Client: The target is a PIN-domain nucleic acid-binding protein from Thermoprotei: MRVVVDASVVVKWAVPEPYSQEARKLRNDHLLGRVKAVAPPCLWLEVASALREYVIRGVLPNDKALTAAELLYQTEVEIEEVDPRQVLATALKHGVTTYDAAYVYLAEKHNTLLYTADEKLLKHPKARHIKDY

The starting minibinder is: MEAEIDLPGVELEKARKVAYQELWSMILTFLVRNGVDPNSSSKFEEDSEGDENTLVVTFELNGKRYRARSKVEDGKLRLRIREV

Here is the predicted structure of the unmutated complex.
């Protein structure tokens, strides 16, 4: 069974944030082959951006943010290319950014759930808050 | 800091992947909660102690030395961090 994950979920796999227990359960299910975590290519840049903010705020040193990034890459989330024209159509339909629409598009394409901690995405019928995992 | 995770019937190779992710997540959580000096140099050393189902990471934080350990045994993953 495929599930779509966004950066708000994936970052919780490495660093302590609200609902990290639920997020890490999903990561473990993915590692165990019980689910297949899928995301568009922008996932890893968004994760890198979040980790950079931890460094800027003085919460993690540079080398530990790099360690966290490597840890997250090793989970091997399935990256699926998306057609930018279809992502744009999705963004216009739902009133979201094109980056958010890439995740929504994949969830609709596979008729599966998007797990997120981003409240803006929860209005979509396929979205679930990671706290419910 | 301690944790235990049930992994009944899981292949050992997959259990070791979960153990690696869980132990490093615990270490990173420990660093964030205890306040890392961003200018400090900390060396992390990994070791299996000759047992593929055990992972040990030793490190320093704020002048103290710690040992983080995970072990997969009897369908369970046990993790701990202790000052040494």
């Amino acid at each position: 069974m495929r599930v779509v994950v966004d950066a708000s979920v994936v970052v919780k796999w490495a660093v302590p944030e609200p609902y990290s227990q639920e997020a890490r359960k999903l990561r473990n299910d993915h590692l165990l082959g019980r689910v297949k975590a899928v995301a568009p290519p922008c996932l890893w840049l968004e994760v890198a951006s979040a980790l950079r903010e931890y460094v800027i705020r003085g919460v993690l040193p540079n080398d530990k943010a790099l360690t966290a990034a490597e840890l997250l890459y090793q989970t091997e989330v399935e990256i699926e290319e998306v057609d930018p024209r279809q992502v744009l159509a999705t963004a216009l339909k739902h009133g979201v950014t094109t980056y958010d629409a890439a995740y929504v598009y994949l969830a609709e394409k596979h008729n599966t759930l998007l797990y997120t901690a981003d409240e803006k995405l929860l209005k979509h019928p396929k979205a679930r808050h990671i706290k419910d995992y | 800091m301690e944790a235990e995770i049930d992994l009944p019937g899981v292949e050992l190779e997959k259990a070791r992947k979960v153990a690696y992710q869980e132990l490093w997540s615990m270490i990173l959580t420990f660093l964030v909660r205890n306040g890392v000096d961003p200018n400090s140099s900390s060396k992390f050393e990994e070791d299996s102690e000759g047992d593929e189902n055990t992972l040990v990471v030793t490190f320093e934080l704020n002048g103290k030395r710690y040992r983080a350990r995970s072990k997969v045994e009897d369908g369970k993953l046990r993790l701990r961090i202790r000052e040494v």

Consultant: All structures and binding effects here are computed rather than measured, so they may be mistaken.

Client: What does Y20→M/Q21→W/L28→M/T29→Y do to the binder?

Consultant: Predicted affinity decreases sharply. W21 spreads over more target surface but loses the glutamine's hydrogen bond to the target's L71 backbone. M28 abandons the target's A14, K64 and A68 for P16. Bulkier side chains may be unseating the helix, though no single mutation can be blamed.

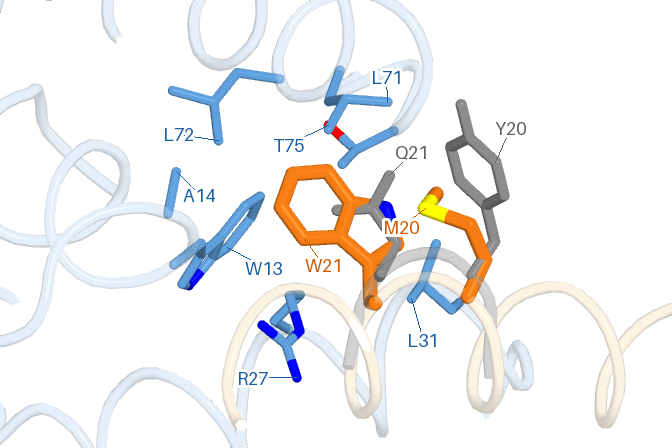
Q21→W/Y20→M near target W13, R27, L31 and L71, with old side chains gray, new ones orange and target residues blue. Here and below, any dashes link polar atoms that lie close in one sampled model; the text follows the consensus of the predictions, so the two can differ.

Client: And K14→V/E22→W?

Consultant: It ranks far lower. The binder's E22 forms a salt bridge with target R27 and a hydrogen bond with N28; tryptophan merely rests against N28. V14 still touches target L32 but cannot hydrogen-bond to its backbone as lysine does. Losing these polar links probably hurts.

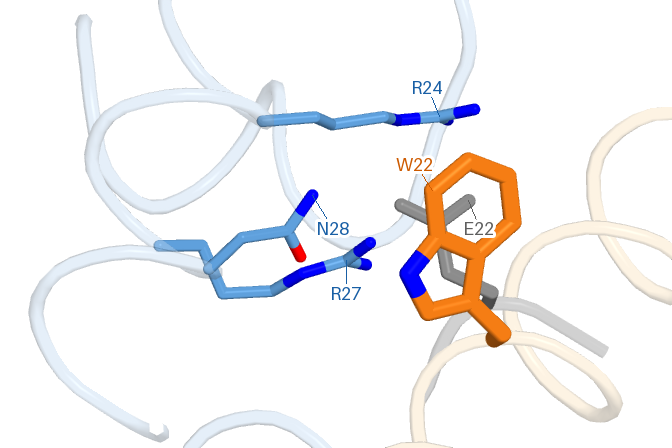
E22→W beside target R24, R27 and N28.

Client: How about V18→S/Y20→Q/Q21→E/S25→Y?

Consultant: Predicted affinity drops steeply, and no reliable pose emerges to explain why. In the starting design, our template, the binder's small S25 hydrogen-bonds to target R27 and the W13 backbone, so tyrosine may not fit there.

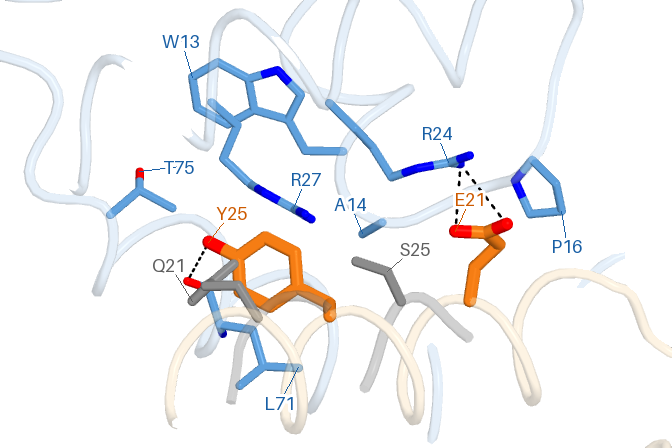
S25→Y/Q21→E with target W13, R24, R27 and L71.

Client: What happens with K17→N/L28→V?

Consultant: This step ranks much lower. Binder position 17 only grazes target L31 either way. L28, however, nestles against the target's A14, K64 and A68, whereas valine just brushes A14 and L60, suggesting it is too short.

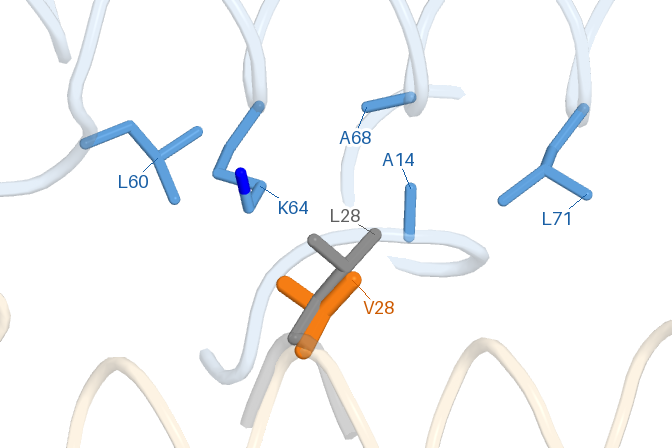
L28→V among target A14, L60, K64 and A68.

Client: Take V18→A/E22→R.

Consultant: There is a large decrease in predicted affinity, and the binder docks differently. A18 loses valine's hold on target N28, L31 and L32. R22 pairs with target E76 instead of R27, plausibly because like charges repel at the original site.

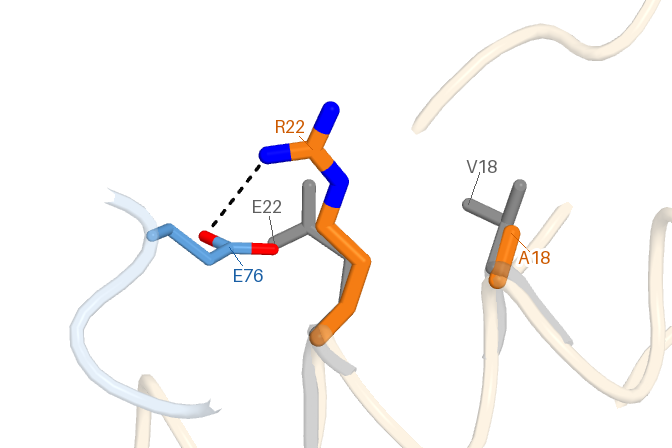
E22→R/V18→A near target E76, with the old binder laid onto the new pose.

Client: What about Q21→Y/F44→I?

Consultant: It ranks lower. Y21 hydrogen-bonds to the target's Q74 and T75 backbone instead of L71's, and I44, in a binder loop, still meets target K64. Meanwhile the binder's V18 loses target L31 and its L28 loses K64, so accommodating tyrosine may cost packing elsewhere.

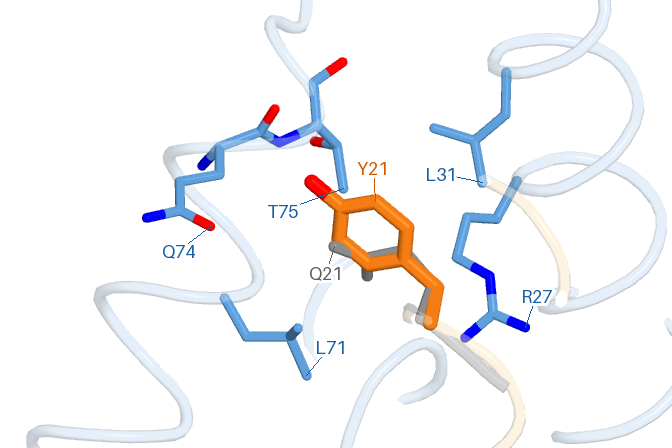
Q21→Y with target R27, L31, L71, Q74 and T75.

Client: And V18→A/E22→A?

Consultant: Predicted affinity falls a long way. A18 only skims target L31 and L32, and A22 can make neither the R27 salt bridge nor the N28 hydrogen bond. The binder's K14 and S25 also lose their bonds to the target backbone, as if the helix loosens.

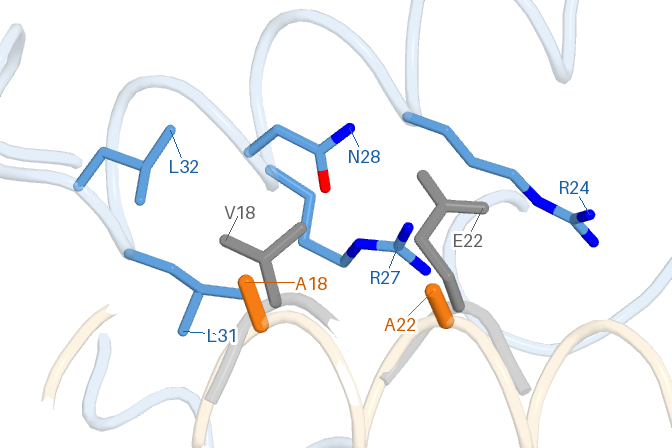
V18→A/E22→A facing target R27, N28, L31 and L32.

Client: How does L7→I/V18→T/E22→R/V32→L fare?

Consultant: It ranks far below the template, with no trustworthy pose to interpret. Replacing the binder's E22 with a positive charge beside target R27 is one suspect among these mutations.

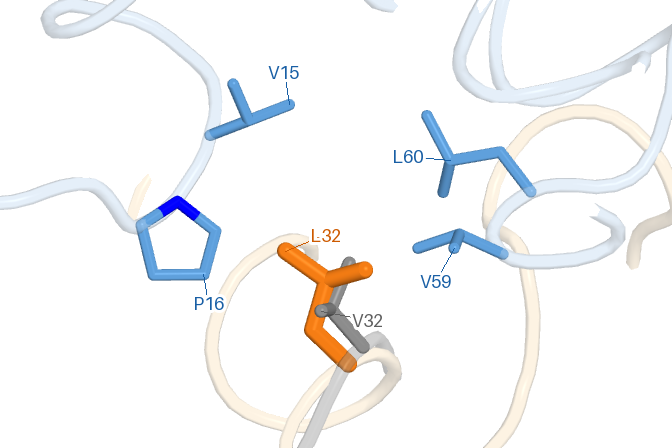
V32→L near target V15, P16, V59 and L60, with the variant laid onto the earlier design's pose.

Client: What of K17→Q/Q21→H/L28→F/V32→F?

Consultant: Predicted affinity increases, making this the template. F28 trades target A14 for L60, T67 and L71 while keeping K64 and A68. F32 adds target V15 to P16, V59 and L60. H21 reaches Q74 and T75 and makes a backbone hydrogen bond with R27; Q17 stays peripheral. The phenylalanines probably fill this largely nonpolar surface better, but the credit cannot be divided.

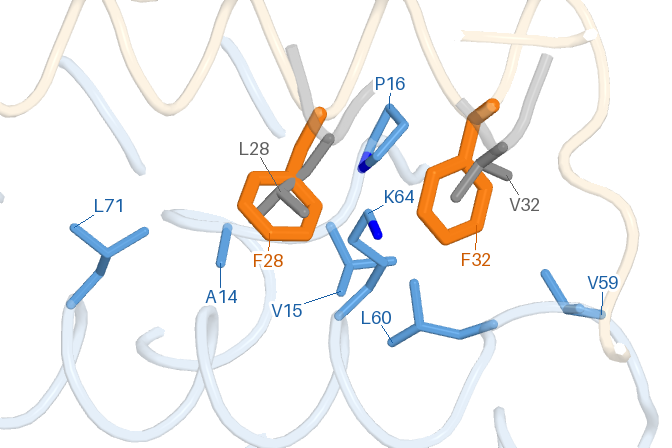
L28→F/V32→F against target V15, P16, V59, L60, K64 and L71.

Client: And V10→Y/K14→V/H21→N/F44→V?

Consultant: The ranking is much lower. Y10 gains a hydrogen bond to target R34, but N21 no longer reaches Q74 or T75, and V44 loses phenylalanine's contact with K64 and T67. The smaller side chains seem to surrender more than tyrosine adds.

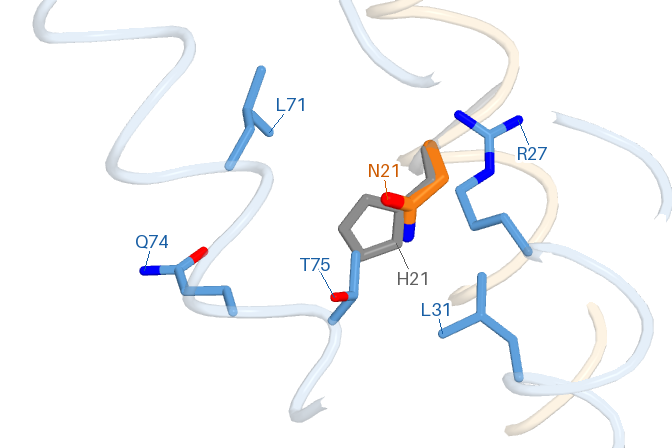
H21→N with target R27, L31, Q74 and T75.

Client: What does W24→F/T29→D give?

Consultant: It ranks higher and becomes the template. Threonine hardly reaches target P16, whereas D29 lies against it and forms a salt bridge with target R24, which the binder's E22 releases. F24 keeps target L71 but loses T67. The new charge pair is the likelier benefit, though it is not tested alone.

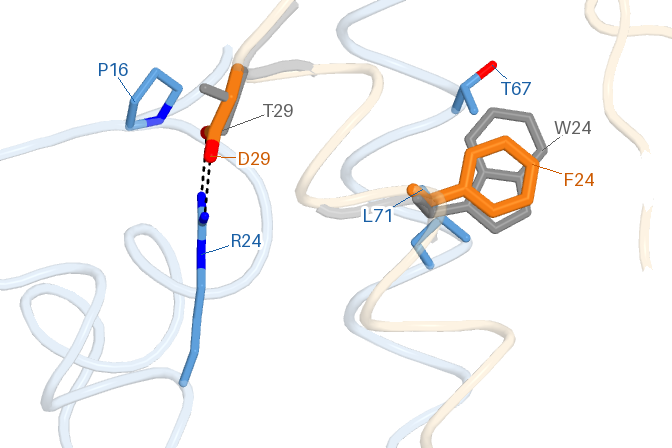
W24→F/T29→D near target P16, R24, T67 and L71.

Client: How about E22→D/D29→K?

Consultant: Predicted affinity decreases greatly. D22 keeps the salt bridge to target R27 but misses N28, presumably being too short. K29 breaks the pairing with target R24 and brings a like charge near it.

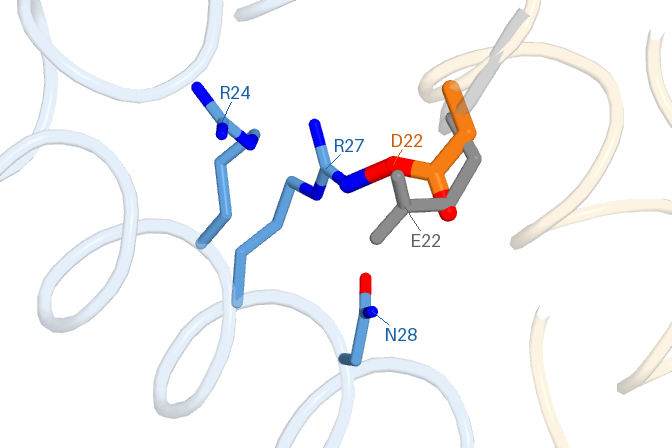
E22→D beside target R24, R27 and N28.

Client: And E22→H/D29→Y?

Consultant: This also ranks far lower. H22 hydrogen-bonds to target R27 and Y29 touches P16, but both salt bridges disappear. Neutral rings appear to be poor substitutes for acids facing these arginines.

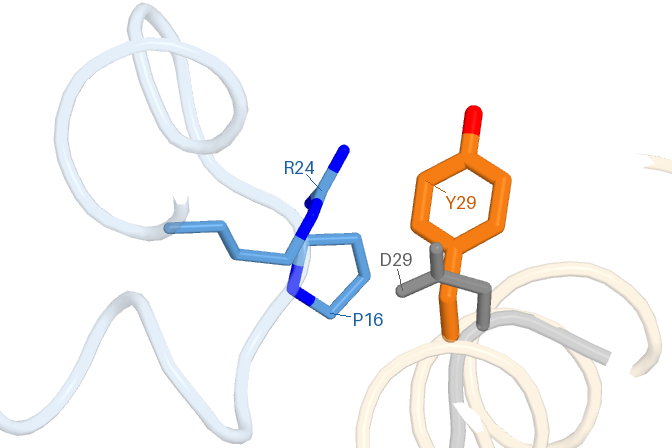
D29→Y with target P16 and R24.

Client: What happens with F24→M/F32→I?

Consultant: Predicted affinity is essentially unchanged, and the template stays. M24 still meets target L71, and I32 covers the same V15, P16, Y54, V59 and L60 as phenylalanine. These positions seem to need nonpolar bulk more than a ring.

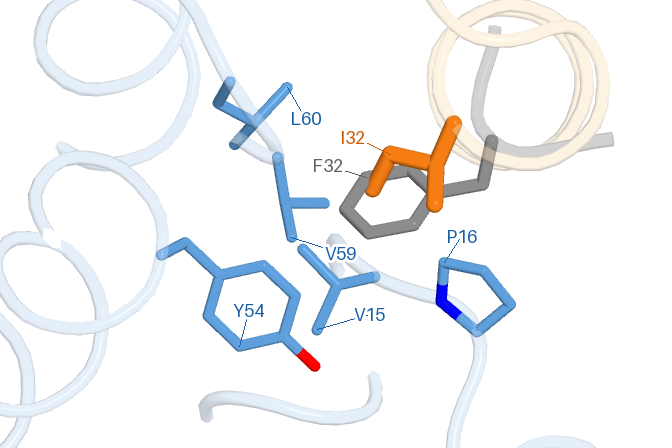
F32→I against target V15, P16, Y54, V59 and L60.

Client: Consider D29→I/L31→E.

Consultant: It ranks much lower. The binder's E31 adds a salt bridge to target K64, which leucine simply lies against. But I29 keeps only P16 and loses the bridge to target R24. Although the binder's E22 picks up that arginine, the exchange apparently falls short.

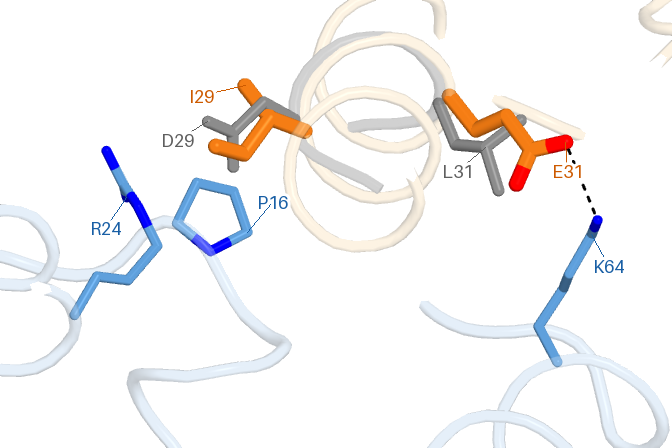
D29→I/L31→E near target P16, R24 and K64.

Client: And V18→D/E22→D?

Consultant: Predicted affinity decreases sharply and the pose changes, with neither aspartate holding a lasting target contact. Putting a charge where the binder's V18 meets target L31 and L32 is probably costly, and shortening E22 may compound it.

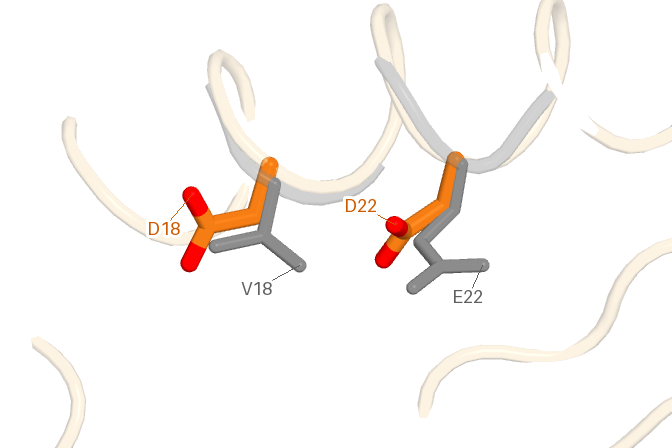
V18→D/E22→D, with the old binder laid onto the new pose and no target residue close enough to draw.

Client: Which design comes out best, and what does this target want?

Consultant: The best carries K17→Q/Q21→H/W24→F/L28→F/T29→D/V32→F. It ranks far above the start, with a confidently predicted interface: MEAEIDLPGVELEKARQVAYHELFSMIFDFLFRNGVDPNSSSKFEEDSEGDENTLVVTFELNGKRYRARSKVEDGKLRLRIREV

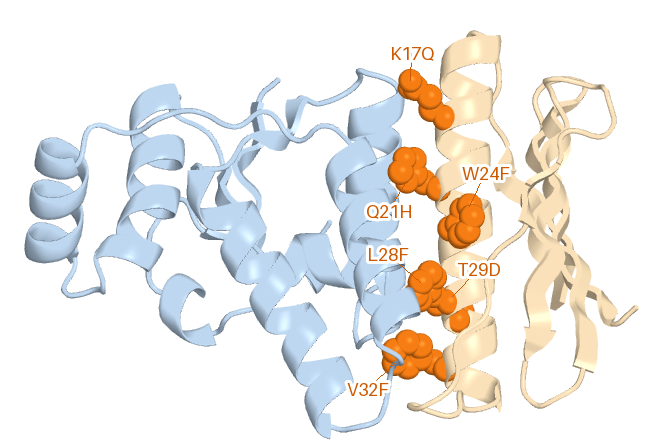
The whole final complex, target pale blue and binder pale orange, with side chains that differ from the start as orange spheres.

The predictions favor a binder whose first helix combines nonpolar packing with well-placed acids. On the binder, they favor valine at 18 against target L31 and L32, phenylalanine at 28 against K64, T67 and A68, and phenylalanine or isoleucine at 32 against the patch around P16 and L60. Position 24 accepts phenylalanine or methionine over target L71, and F44 supports the interface from a loop.

For polar contacts, they favor the binder's E22 facing target R27 and N28, D29 facing R24, a small S25 bonding to the W13 backbone, and H21 reaching from R27 to T75.

Avoid shrinking position 28, making 18 small or polar, and removing or reversing the charges at 22 and 29. Every variant that replaces E22 ranks far lower, even with aspartate. Since mutations always come in groups, these preferences for individual positions remain inferences.